A minibinder against UPF0225 protein ETU37_19980

An arginine on one helix of the bacterial UPF0225 protein ETU37_19980 marked the site considered here. Such a residue offers a partner both a charged tip for hydrogen bonding and a long hydrocarbon stem to lie against.

The target sequence was: MGEPCPCGSGGPYVACCDPLHDGGAAATAEALMRSRYAAYALDRTDYVFRTWHPRTRPDDLTSAPMTWLGLDVLRTEDGGPDDDTGVVEFVARYQGPRGVERVHEVSRFERRAGRWVYVDGVVS

The starting binder, a helical protein of 84 residues, was: SKKEVAEIAKGVPKDASFKSVFKLMIDLYEEFDDEETFDAIQKLTPRPNMSGEEALKKLEKYKDKLSPELYEIFKLVFEIAANN

Predicted starting complex, target first:
């Protein structure tokens, strides 16, 4: 029960992303982004899918399983409790066949019907 | 509309899986795009391994926050999942 949250917040999962995975609303775009990373790490594709904006969501989220190793949030633009849009730039690391691999993304978020959702991102 | 919701529910297989239930709930949100429906989807979508009985119990907690039509659709879908 005191397992660290995979999102790297420093707190336990049950006090960090678990309430969001159970239907709570993320207060900020960063909190949503961290909760989606945690969902990928825990194979919660239901959460990933339902927090993706319908306009941009892929029809099918089937992907190869990955072992996620960590998340570093580099910056945010807007995305606060009173905003309707936000940007989060991050680096996530996973175990690849040749060693540790990285995903660097600048992700866009919008508030839709009162809740933050992921829109899309630019991977580099 | 309520009519579109009913048509979506008719398409749910009798042996609906968790994935089918989840897909239906997302389709409902895409059709209505209102805060009440989206909030219900976020709070009521079962986790993997949640029993249908637990899902139904959770639904009853939220009954007063749902339109009667939406409640009946969620109830139907969760009952199908609970019996399979």
């Amino acid at each position: 029960m005191g397992e660290p949250c995979p999102c790297g917040s420093g707190g336990p999962y049950v006090a960090c992303c678990d309430p969001l995975h159970d239907g709570g609303a993320a207060a900020t775009a960063e909190a949503l982004m961290r909760s989606r990373y945690a969902a990928y790490a825990l194979d919660r594709t239901d959460y990933v899918f339902r927090t993706w904006h319908p306009r941009t969501r892929p029809d099918d989220l089937t992907s190869a399983p990955m072992t996620w190793l960590g998340l570093d949030v580099l910056r945010t633009e807007d995305g606060g409790p009173d905003d309707d849009t936000g940007v989060v730039e991050f680096v996530a690391r996973y175990q690849g066949p040749r060693g540790v691999e990285r995903v660097h993304e600048v992700s866009r978020f919008e508030r839709r019907a009162g809740r933050w959702v992921y829109v899309d991102g630019v991977v580099s | 509309s309520k009519k579109e919701v009913a048509e979506i529910a008719k398409g749910v297989p009798k042996d609906a899986s968790f994935k089918s239930v989840f897909k239906l709930m997302i389709d409902l949100y895409e059709e209505f795009d209102d805060e009440e429906t989206f909030d219900a989807i976020q709070k009521l979508t079962p986790r993997p391994n949640m029993s249908g009985e637990e899902a139904l119990k959770k639904l009853e907690k939220y009954k007063d926050k749902l339109s009667p039509e939406l409640y009946e659709i969620f109830k139907l879908v969760f009952e199908i999942a609970a019996n399979n």

All structures and all changes in binding described here were predicted by computation, and none was measured. A script chose the substitutions, and each variant was built from and compared with the incumbent, the best design up to that point. Substitutions were always in the binder.

The first variant changed Ile26 to Arg and Glu30 to Asp in helix 2, and Asp39 to Asn in helix 3. The starting binder could not be placed reliably on the target, so the old residues had no assignable contacts. The combination was computed to be neutral. Its placement was also uncertain, and the starting design remained the incumbent.

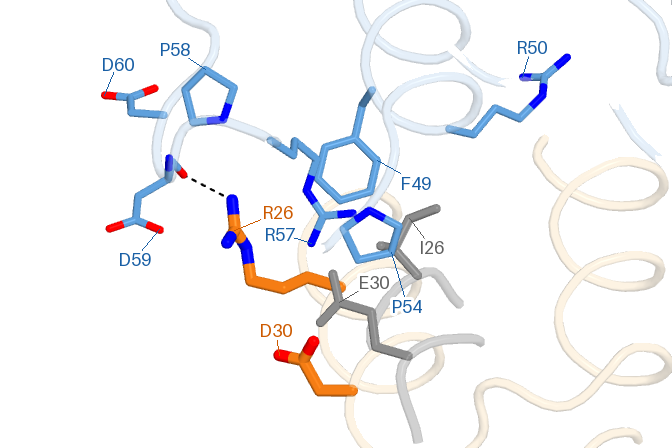
Ile26 to Arg and Glu30 to Asp are shown with old side chains in gray and new ones in orange, and target residues including Phe49, Arg50, Pro54 and Arg57 in blue. Only one of the repeated predictions is pictured each time, with dashes for its possible hydrogen bonds; some don't hold up in repeat predictions, and the text doesn't count them.

Phe22 to Ile exchanged an aromatic ring in helix 2, its partners unknown, for a smaller branched side chain. Predicted binding was essentially unchanged, and no dependable binding geometry emerged.

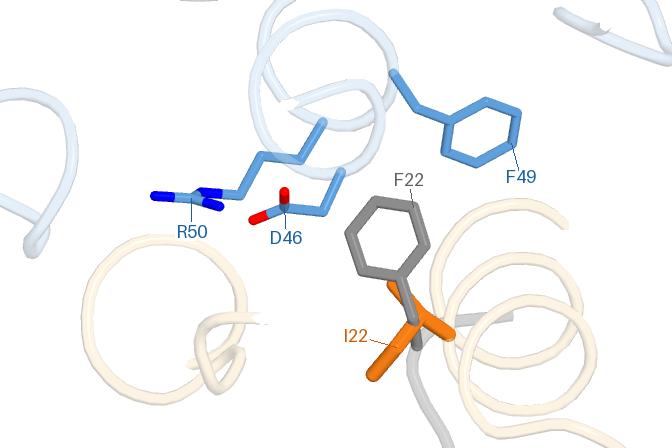
Phe22 to Ile is shown beside target Asp46, Phe49 and Arg50.

Pro46 to Arg altered the loop after helix 3, where the proline likewise had no established contacts. This was computed to be unfavorable. Proline restrains a backbone, so its removal may have loosened the loop, but there was no trustworthy interface to explain the result.

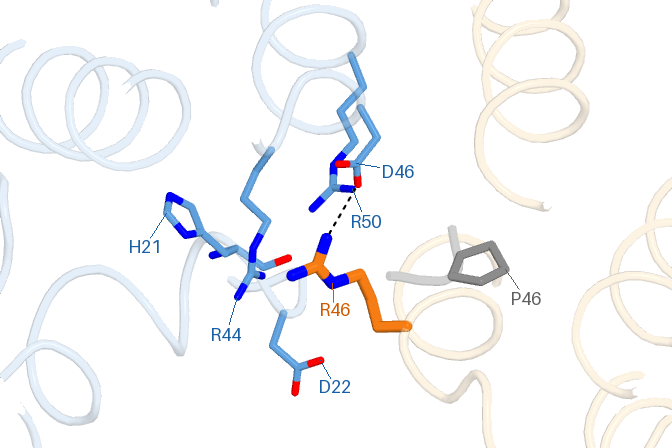
Pro46 to Arg is shown near target Asp22, Arg44, Asp46 and Arg50.

In the loop between helices 2 and 3, Asp33 to Gly removed a side chain whose partners were undefined. The substitution was computed to be unfavorable. The complex remained uncertain, leaving the added flexibility of glycine as only a possible cause.

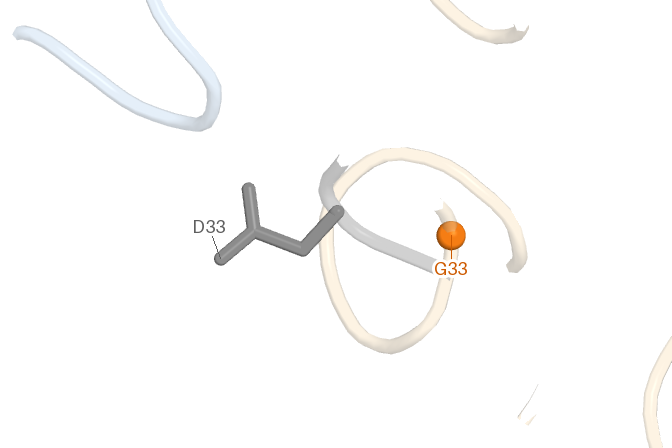
Asp33 to Gly is shown with the old binder laid onto the new pose and no target residue near enough to draw.

Glu30 to Asp, taken alone, shortened an acidic side chain of still unknown contacts by one methylene group. It was computed to be favorable, and this variant became the incumbent. The binder now had a defined position, with Asp30 resting against target Pro54, forming a salt bridge to target Arg57 and making a backbone hydrogen bond to target Arg112. The shorter side chain probably presented its charge with less freedom to wander. The same substitution had brought no gain in the first variant, which suggests that its companions there offset it.

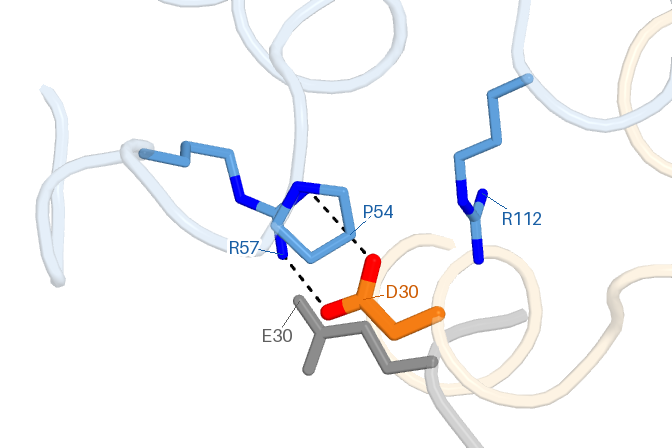
Glu30 to Asp is shown with target Pro54, Arg57 and Arg112.

Arg47 to Gly removed a loop side chain that formed salt bridges with target Asp18 and Asp22 and lay against target Arg44, despite their like charges. The computed effect was strongly unfavorable. The binder no longer had a reliable position, implying that attraction to the aspartates had anchored the loop and outweighed the nearby repulsion.

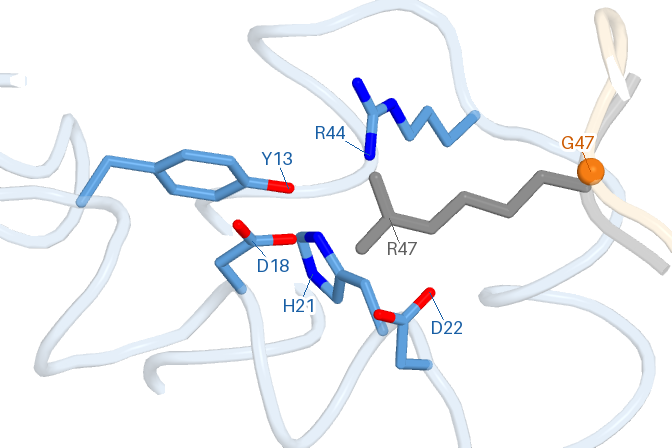
Arg47 to Gly is shown on the earlier design's pose, with target Asp18, His21, Asp22 and Arg44.

Gln42 to Asp replaced a helix 3 residue that hydrogen-bonded to both the backbone and side chain of target Arg50 and leaned on that arginine and target Arg115. It was computed to be highly unfavorable, and the complex became ill-defined. An acid might seem suited to a spot between arginines, but aspartate is shorter than glutamine and cannot donate a hydrogen bond to a backbone carbonyl. Reach and bonding pattern apparently mattered more than charge.

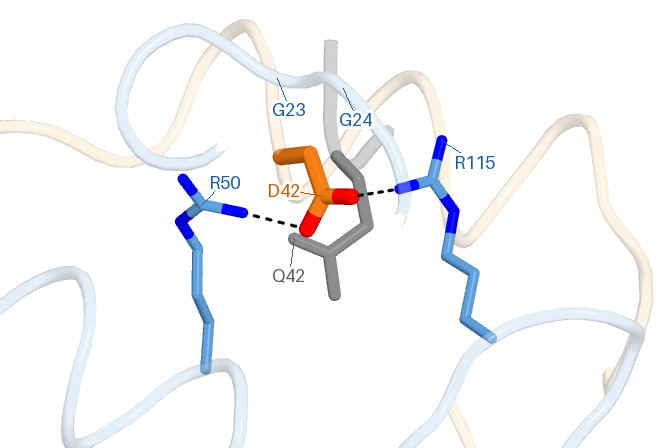
Gln42 to Asp is shown with target Gly23, Gly24, Arg50 and Arg115.

Ile26 to Leu moved the branch point of a side chain lying against target Phe49 and Arg50. The exchange was computed to be neutral and was not retained. Leucine kept those partners and also reached target Arg57 and Leu61, while a salt bridge from binder Asp33 to target Arg112 disappeared. Either aliphatic shape seemed acceptable here.

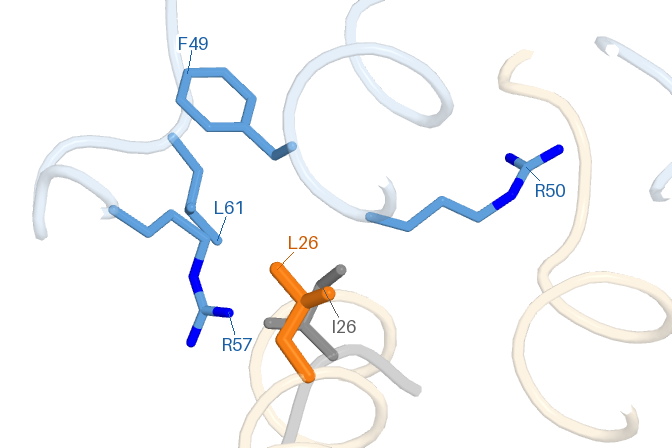
Ile26 to Leu is shown among target Phe49, Arg50, Arg57 and Leu61.

Asp34 to Ala trimmed a loop residue that only grazed target Ala113. The result was computed to be unfavorable, and the variant could not be placed with confidence. So slight a contact did not explain the loss. Aspartate often stabilizes turns and the beginnings of helices, and it may have done so here, just ahead of helix 3.

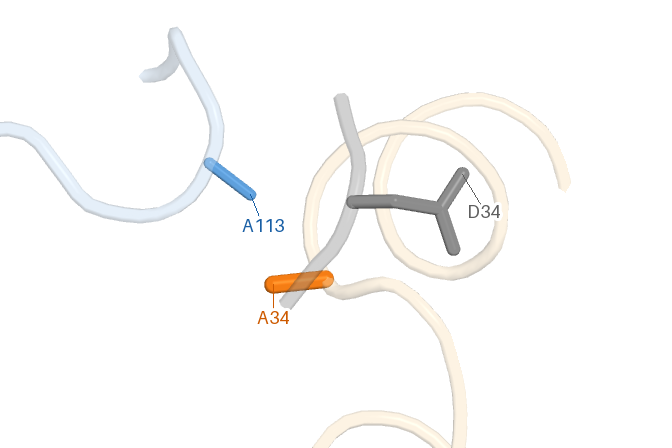
Asp34 to Ala is shown on the earlier design's pose, next to target Ala113.

One variant combined Phe22 to Ile, Phe38 to Val and Lys43 to His. Phe22 had touched target Asp46 and Phe49, Phe38 had covered target Arg112, Ala113 and Arg115, and Lys43 had met target Gly23 while sitting close to the like charge of target Arg115. Together the substitutions were computed to be favorable, and all three passed into the incumbent.

Ile22 now just brushed target Asp46, Val38 touched target Ala113, and His43 lay against target Gly23 and hydrogen-bonded to its backbone. Binder Lys58 gained a salt bridge to target Asp22 and a hydrogen bond to its backbone, while binder Asp33 lost its bridge to target Arg112. Relief of repulsion or a reduction in bulk could have helped, but no single substitution could be credited, and Phe22 to Ile alone had been neutral in the starting design.

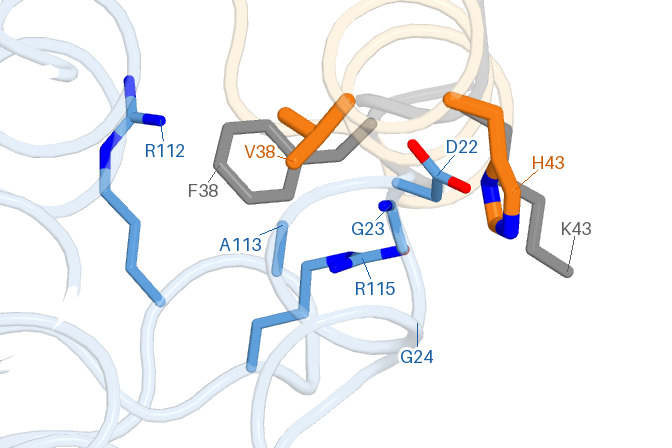
Phe38 to Val and Lys43 to His are shown with target Asp22, Gly23, Arg112, Ala113 and Arg115.

Gln42 to Tyr put a phenol ring in place of the amide that bonded to target Arg50 and lay beside target Arg115. This variant was computed to be unfavorable. Tyrosine still touched both arginines and made backbone-mediated bonds with target Arg50, but glutamine's bond to that side chain was gone, and binder Tyr29 no longer lay against target Arg112. The new ring may have been hard to accommodate with Tyr29 also bearing on target Arg50.

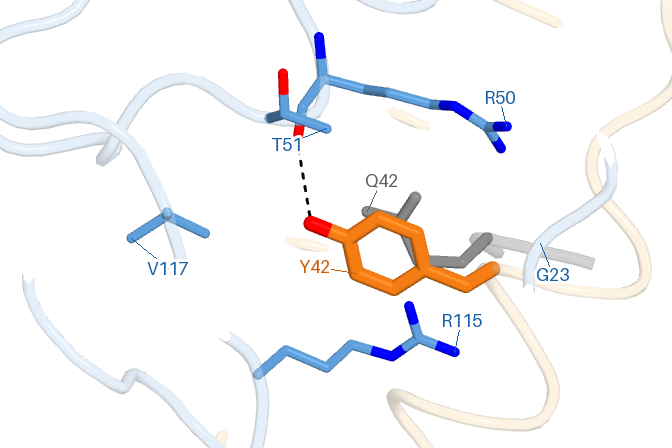
Gln42 to Tyr is shown with target Gly23, Arg50, Thr51 and Arg115.

Tyr29 to Leu, Gln42 to Trp and Arg47 to Phe were then made together. Tyr29, in helix 2, had hydrogen-bonded to the backbone of target Arg50 and Trp52, touched target Arg50, Pro54 and Arg112, and made a backbone bond to the last of these. Gln42 had bonded to target Arg50, and Arg47 had paired with target Asp18 and Asp22. The set was computed to be unfavorable. Leu29 kept the backbone bond and contact with target Arg50, Trp42 spread over target Tyr47, Arg50, Thr51 and Arg115, and Phe47 met target His21, Asp22 and Arg44. Packing had replaced hydrogen bonds and salt bridges, probably a poor trade, though the individual effects could not be separated.

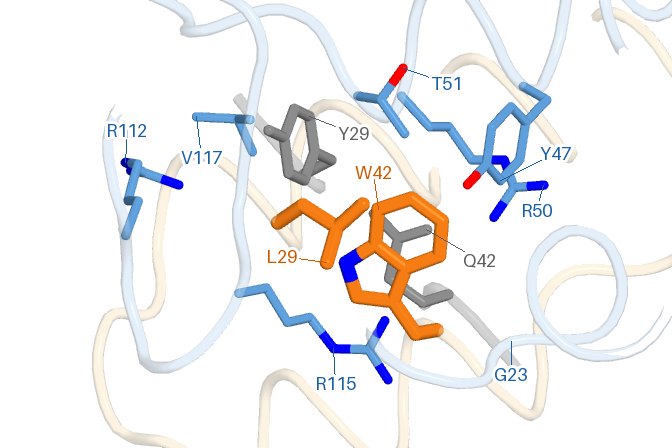
Gln42 to Trp and Tyr29 to Leu are shown with target Tyr47, Arg50, Thr51, Arg112 and Arg115.

Asp30 to Ile removed the charge from the residue that touched target Pro54 and paired with target Arg57. Its effect was computed to be unfavorable. Isoleucine still met the proline and made a backbone bond to target Arg112, but the salt bridge vanished, as did the contacts of binder Tyr29 with that same Arg112. Taken with the glutamate result, this suggested a preference for a side chain both short and acidic.

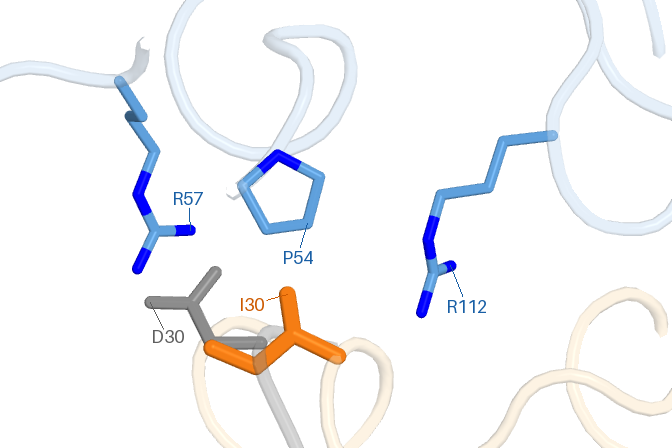
Asp30 to Ile is shown with target Pro54, Arg57 and Arg112.

Tyr29 to Leu, by itself, removed the phenol that bonded to the backbone of target Arg50 and Trp52 and pressed on target Arg50, Pro54 and Arg112. It was computed to be strongly favorable and was carried into the incumbent. Leu29 retained only the backbone bond to target Arg112. Elsewhere on helix 2, however, Phe18 and Ile22 settled against target Asp46, and Ile26 reached target Arg57. For all its contacts, the tyrosine may have propped the helix away from the surface. The earlier triple variant's loss therefore probably came from position 42, position 47 or both.

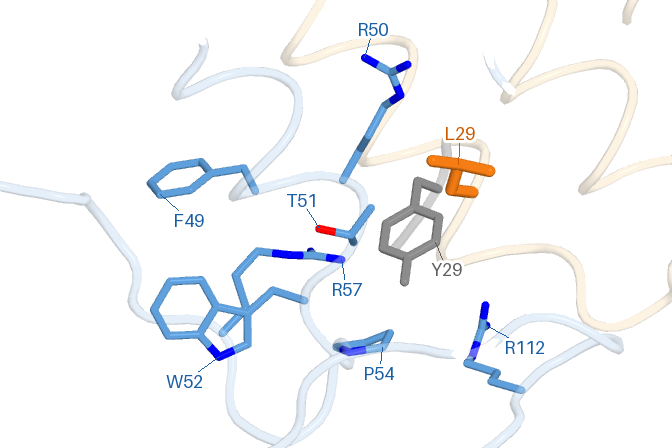
Tyr29 to Leu is shown with target Arg50, Trp52, Pro54, Arg57 and Arg112.

Asp34 to Leu placed a larger, nonpolar side chain at the loop position that skimmed target Ala113. This was computed to be markedly unfavorable. The binder shifted, bringing Leu34 against target His53, Pro54 and Arg112, and binder Glu35 into a salt bridge with that arginine. Meanwhile Ile22, Ile26 and Leu29 lost their respective contacts with target Asp46, Arg57 and Arg112. As with alanine, the loop may have lost a shape that depended on aspartate, and here the new contacts came at the expense of helix 2.

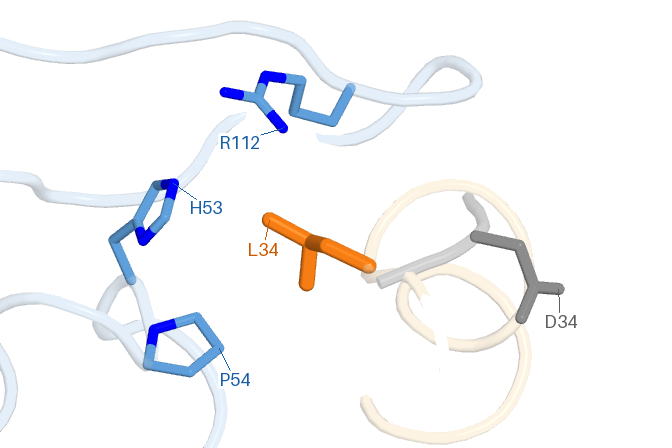
Asp34 to Leu is shown with the old binder laid onto the new pose, near target His53, Pro54 and Arg112.

Arg47 to Trp replaced the side chain that bridged target Asp18 and Asp22, bonded to the backbone of the former, and lay along target His21 and Arg44. A strongly unfavorable change was computed, with no reliable placement of the binder. Bulk apparently could not stand in for the positive charge.

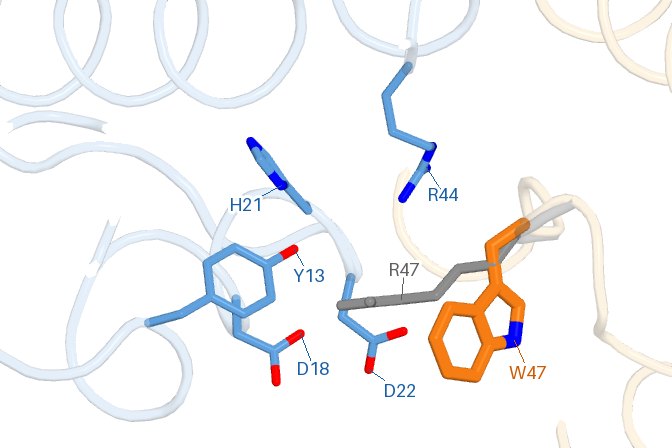
Arg47 to Trp is shown on the earlier design's pose, with target Asp18, His21, Asp22 and Arg44.

Another variant joined Phe18 to Asn, Ile26 to Tyr and Arg47 to Asn. Phe18 had rested on target Asp46, Ile26 on target Phe49, Arg50 and Arg57, and Arg47 had held target Asp18 and Asp22. The combination was computed to be highly unfavorable. Asn18 had no lasting contact, Tyr26 bonded to the backbone of target Asp46 but no longer reached target Arg57, and Asn47 touched only target Arg44. The missing salt bridges fitted the other results at position 47, although all three substitutions may have contributed.

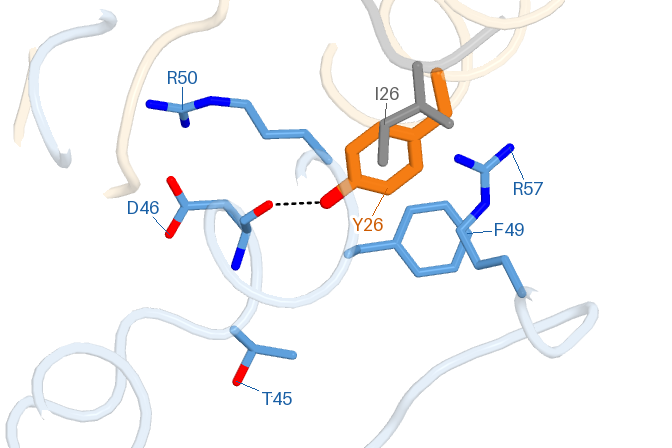
Ile26 to Tyr is shown with target Asp46, Phe49, Arg50 and Arg57.

Gln42 to Tyr recurred, now with leucine at binder position 29. The glutamine had been hydrogen-bonding to target Arg50 and also touching target Gly23 and Arg115. This time the substitution was computed to be neutral, and the incumbent stood. Tyrosine kept contact with both arginines and the bond to the target Arg50 backbone, while binder Arg47 gained a hydrogen bond to target Tyr13. The smaller residue at position 29 may have left room for the ring.

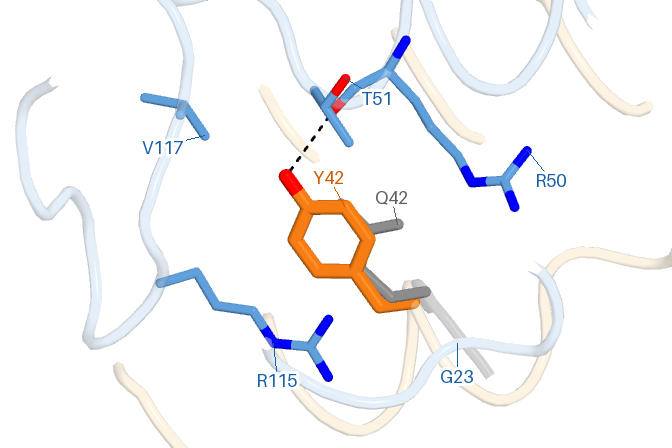
Gln42 to Tyr is shown beside target Gly23, Arg50, Arg115 and Val117.

The best design overall was thus the one produced by Tyr29 to Leu, which also carried Phe22 to Ile, Glu30 to Asp, Phe38 to Val and Lys43 to His. It was computed to be far more favorable than the start, with a confidently predicted interface.

Its sequence was: SKKEVAEIAKGVPKDASFKSVIKLMIDLLDEFDDEETVDAIQHLTPRPNMSGEEALKKLEKYKDKLSPELYEIFKLVFEIAANN

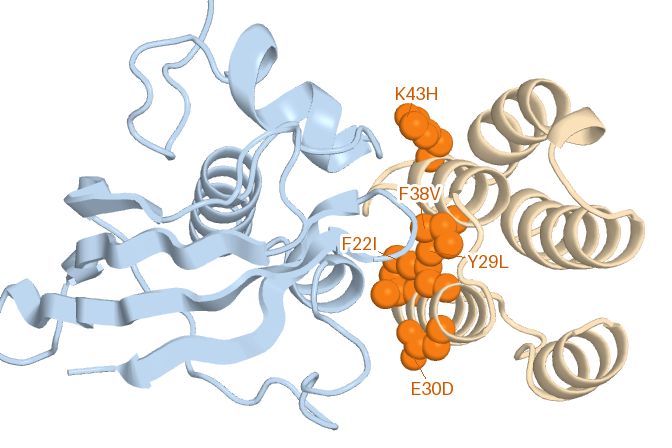
The final complex is shown with the target in pale blue, the binder in pale orange and the side chains that differ from the start as orange spheres.

The predictions favored a binder with well-placed polar anchors: arginine at position 47 for target Asp18 and Asp22, a short acid at 30 for target Arg57, and a long hydrogen-bond donor at 42 for target Arg50. Glutamine filled that role, with tyrosine tolerated only in the Leu29 background. Between the anchors they favored moderate aliphatic side chains, leucine at 29 and isoleucine or leucine at 26, near target Phe49 and Arg50. Binder Ile22, Val38 and His43 were favored as a group, and binder Asp39 and Lys58 supplied further salt bridges to target Arg115 and Asp22, respectively.

The predictions disfavored removing the charge at binder position 47 or 30, putting a short acid at 42, and keeping tyrosine at 29. They also favored preserving binder Asp34, although it scarcely met the target, and, on evidence from the starting design alone, the loop residues Asp33 and Pro46. A side chain's own contacts appeared to count for less than whether it let the rest of the binder sit well.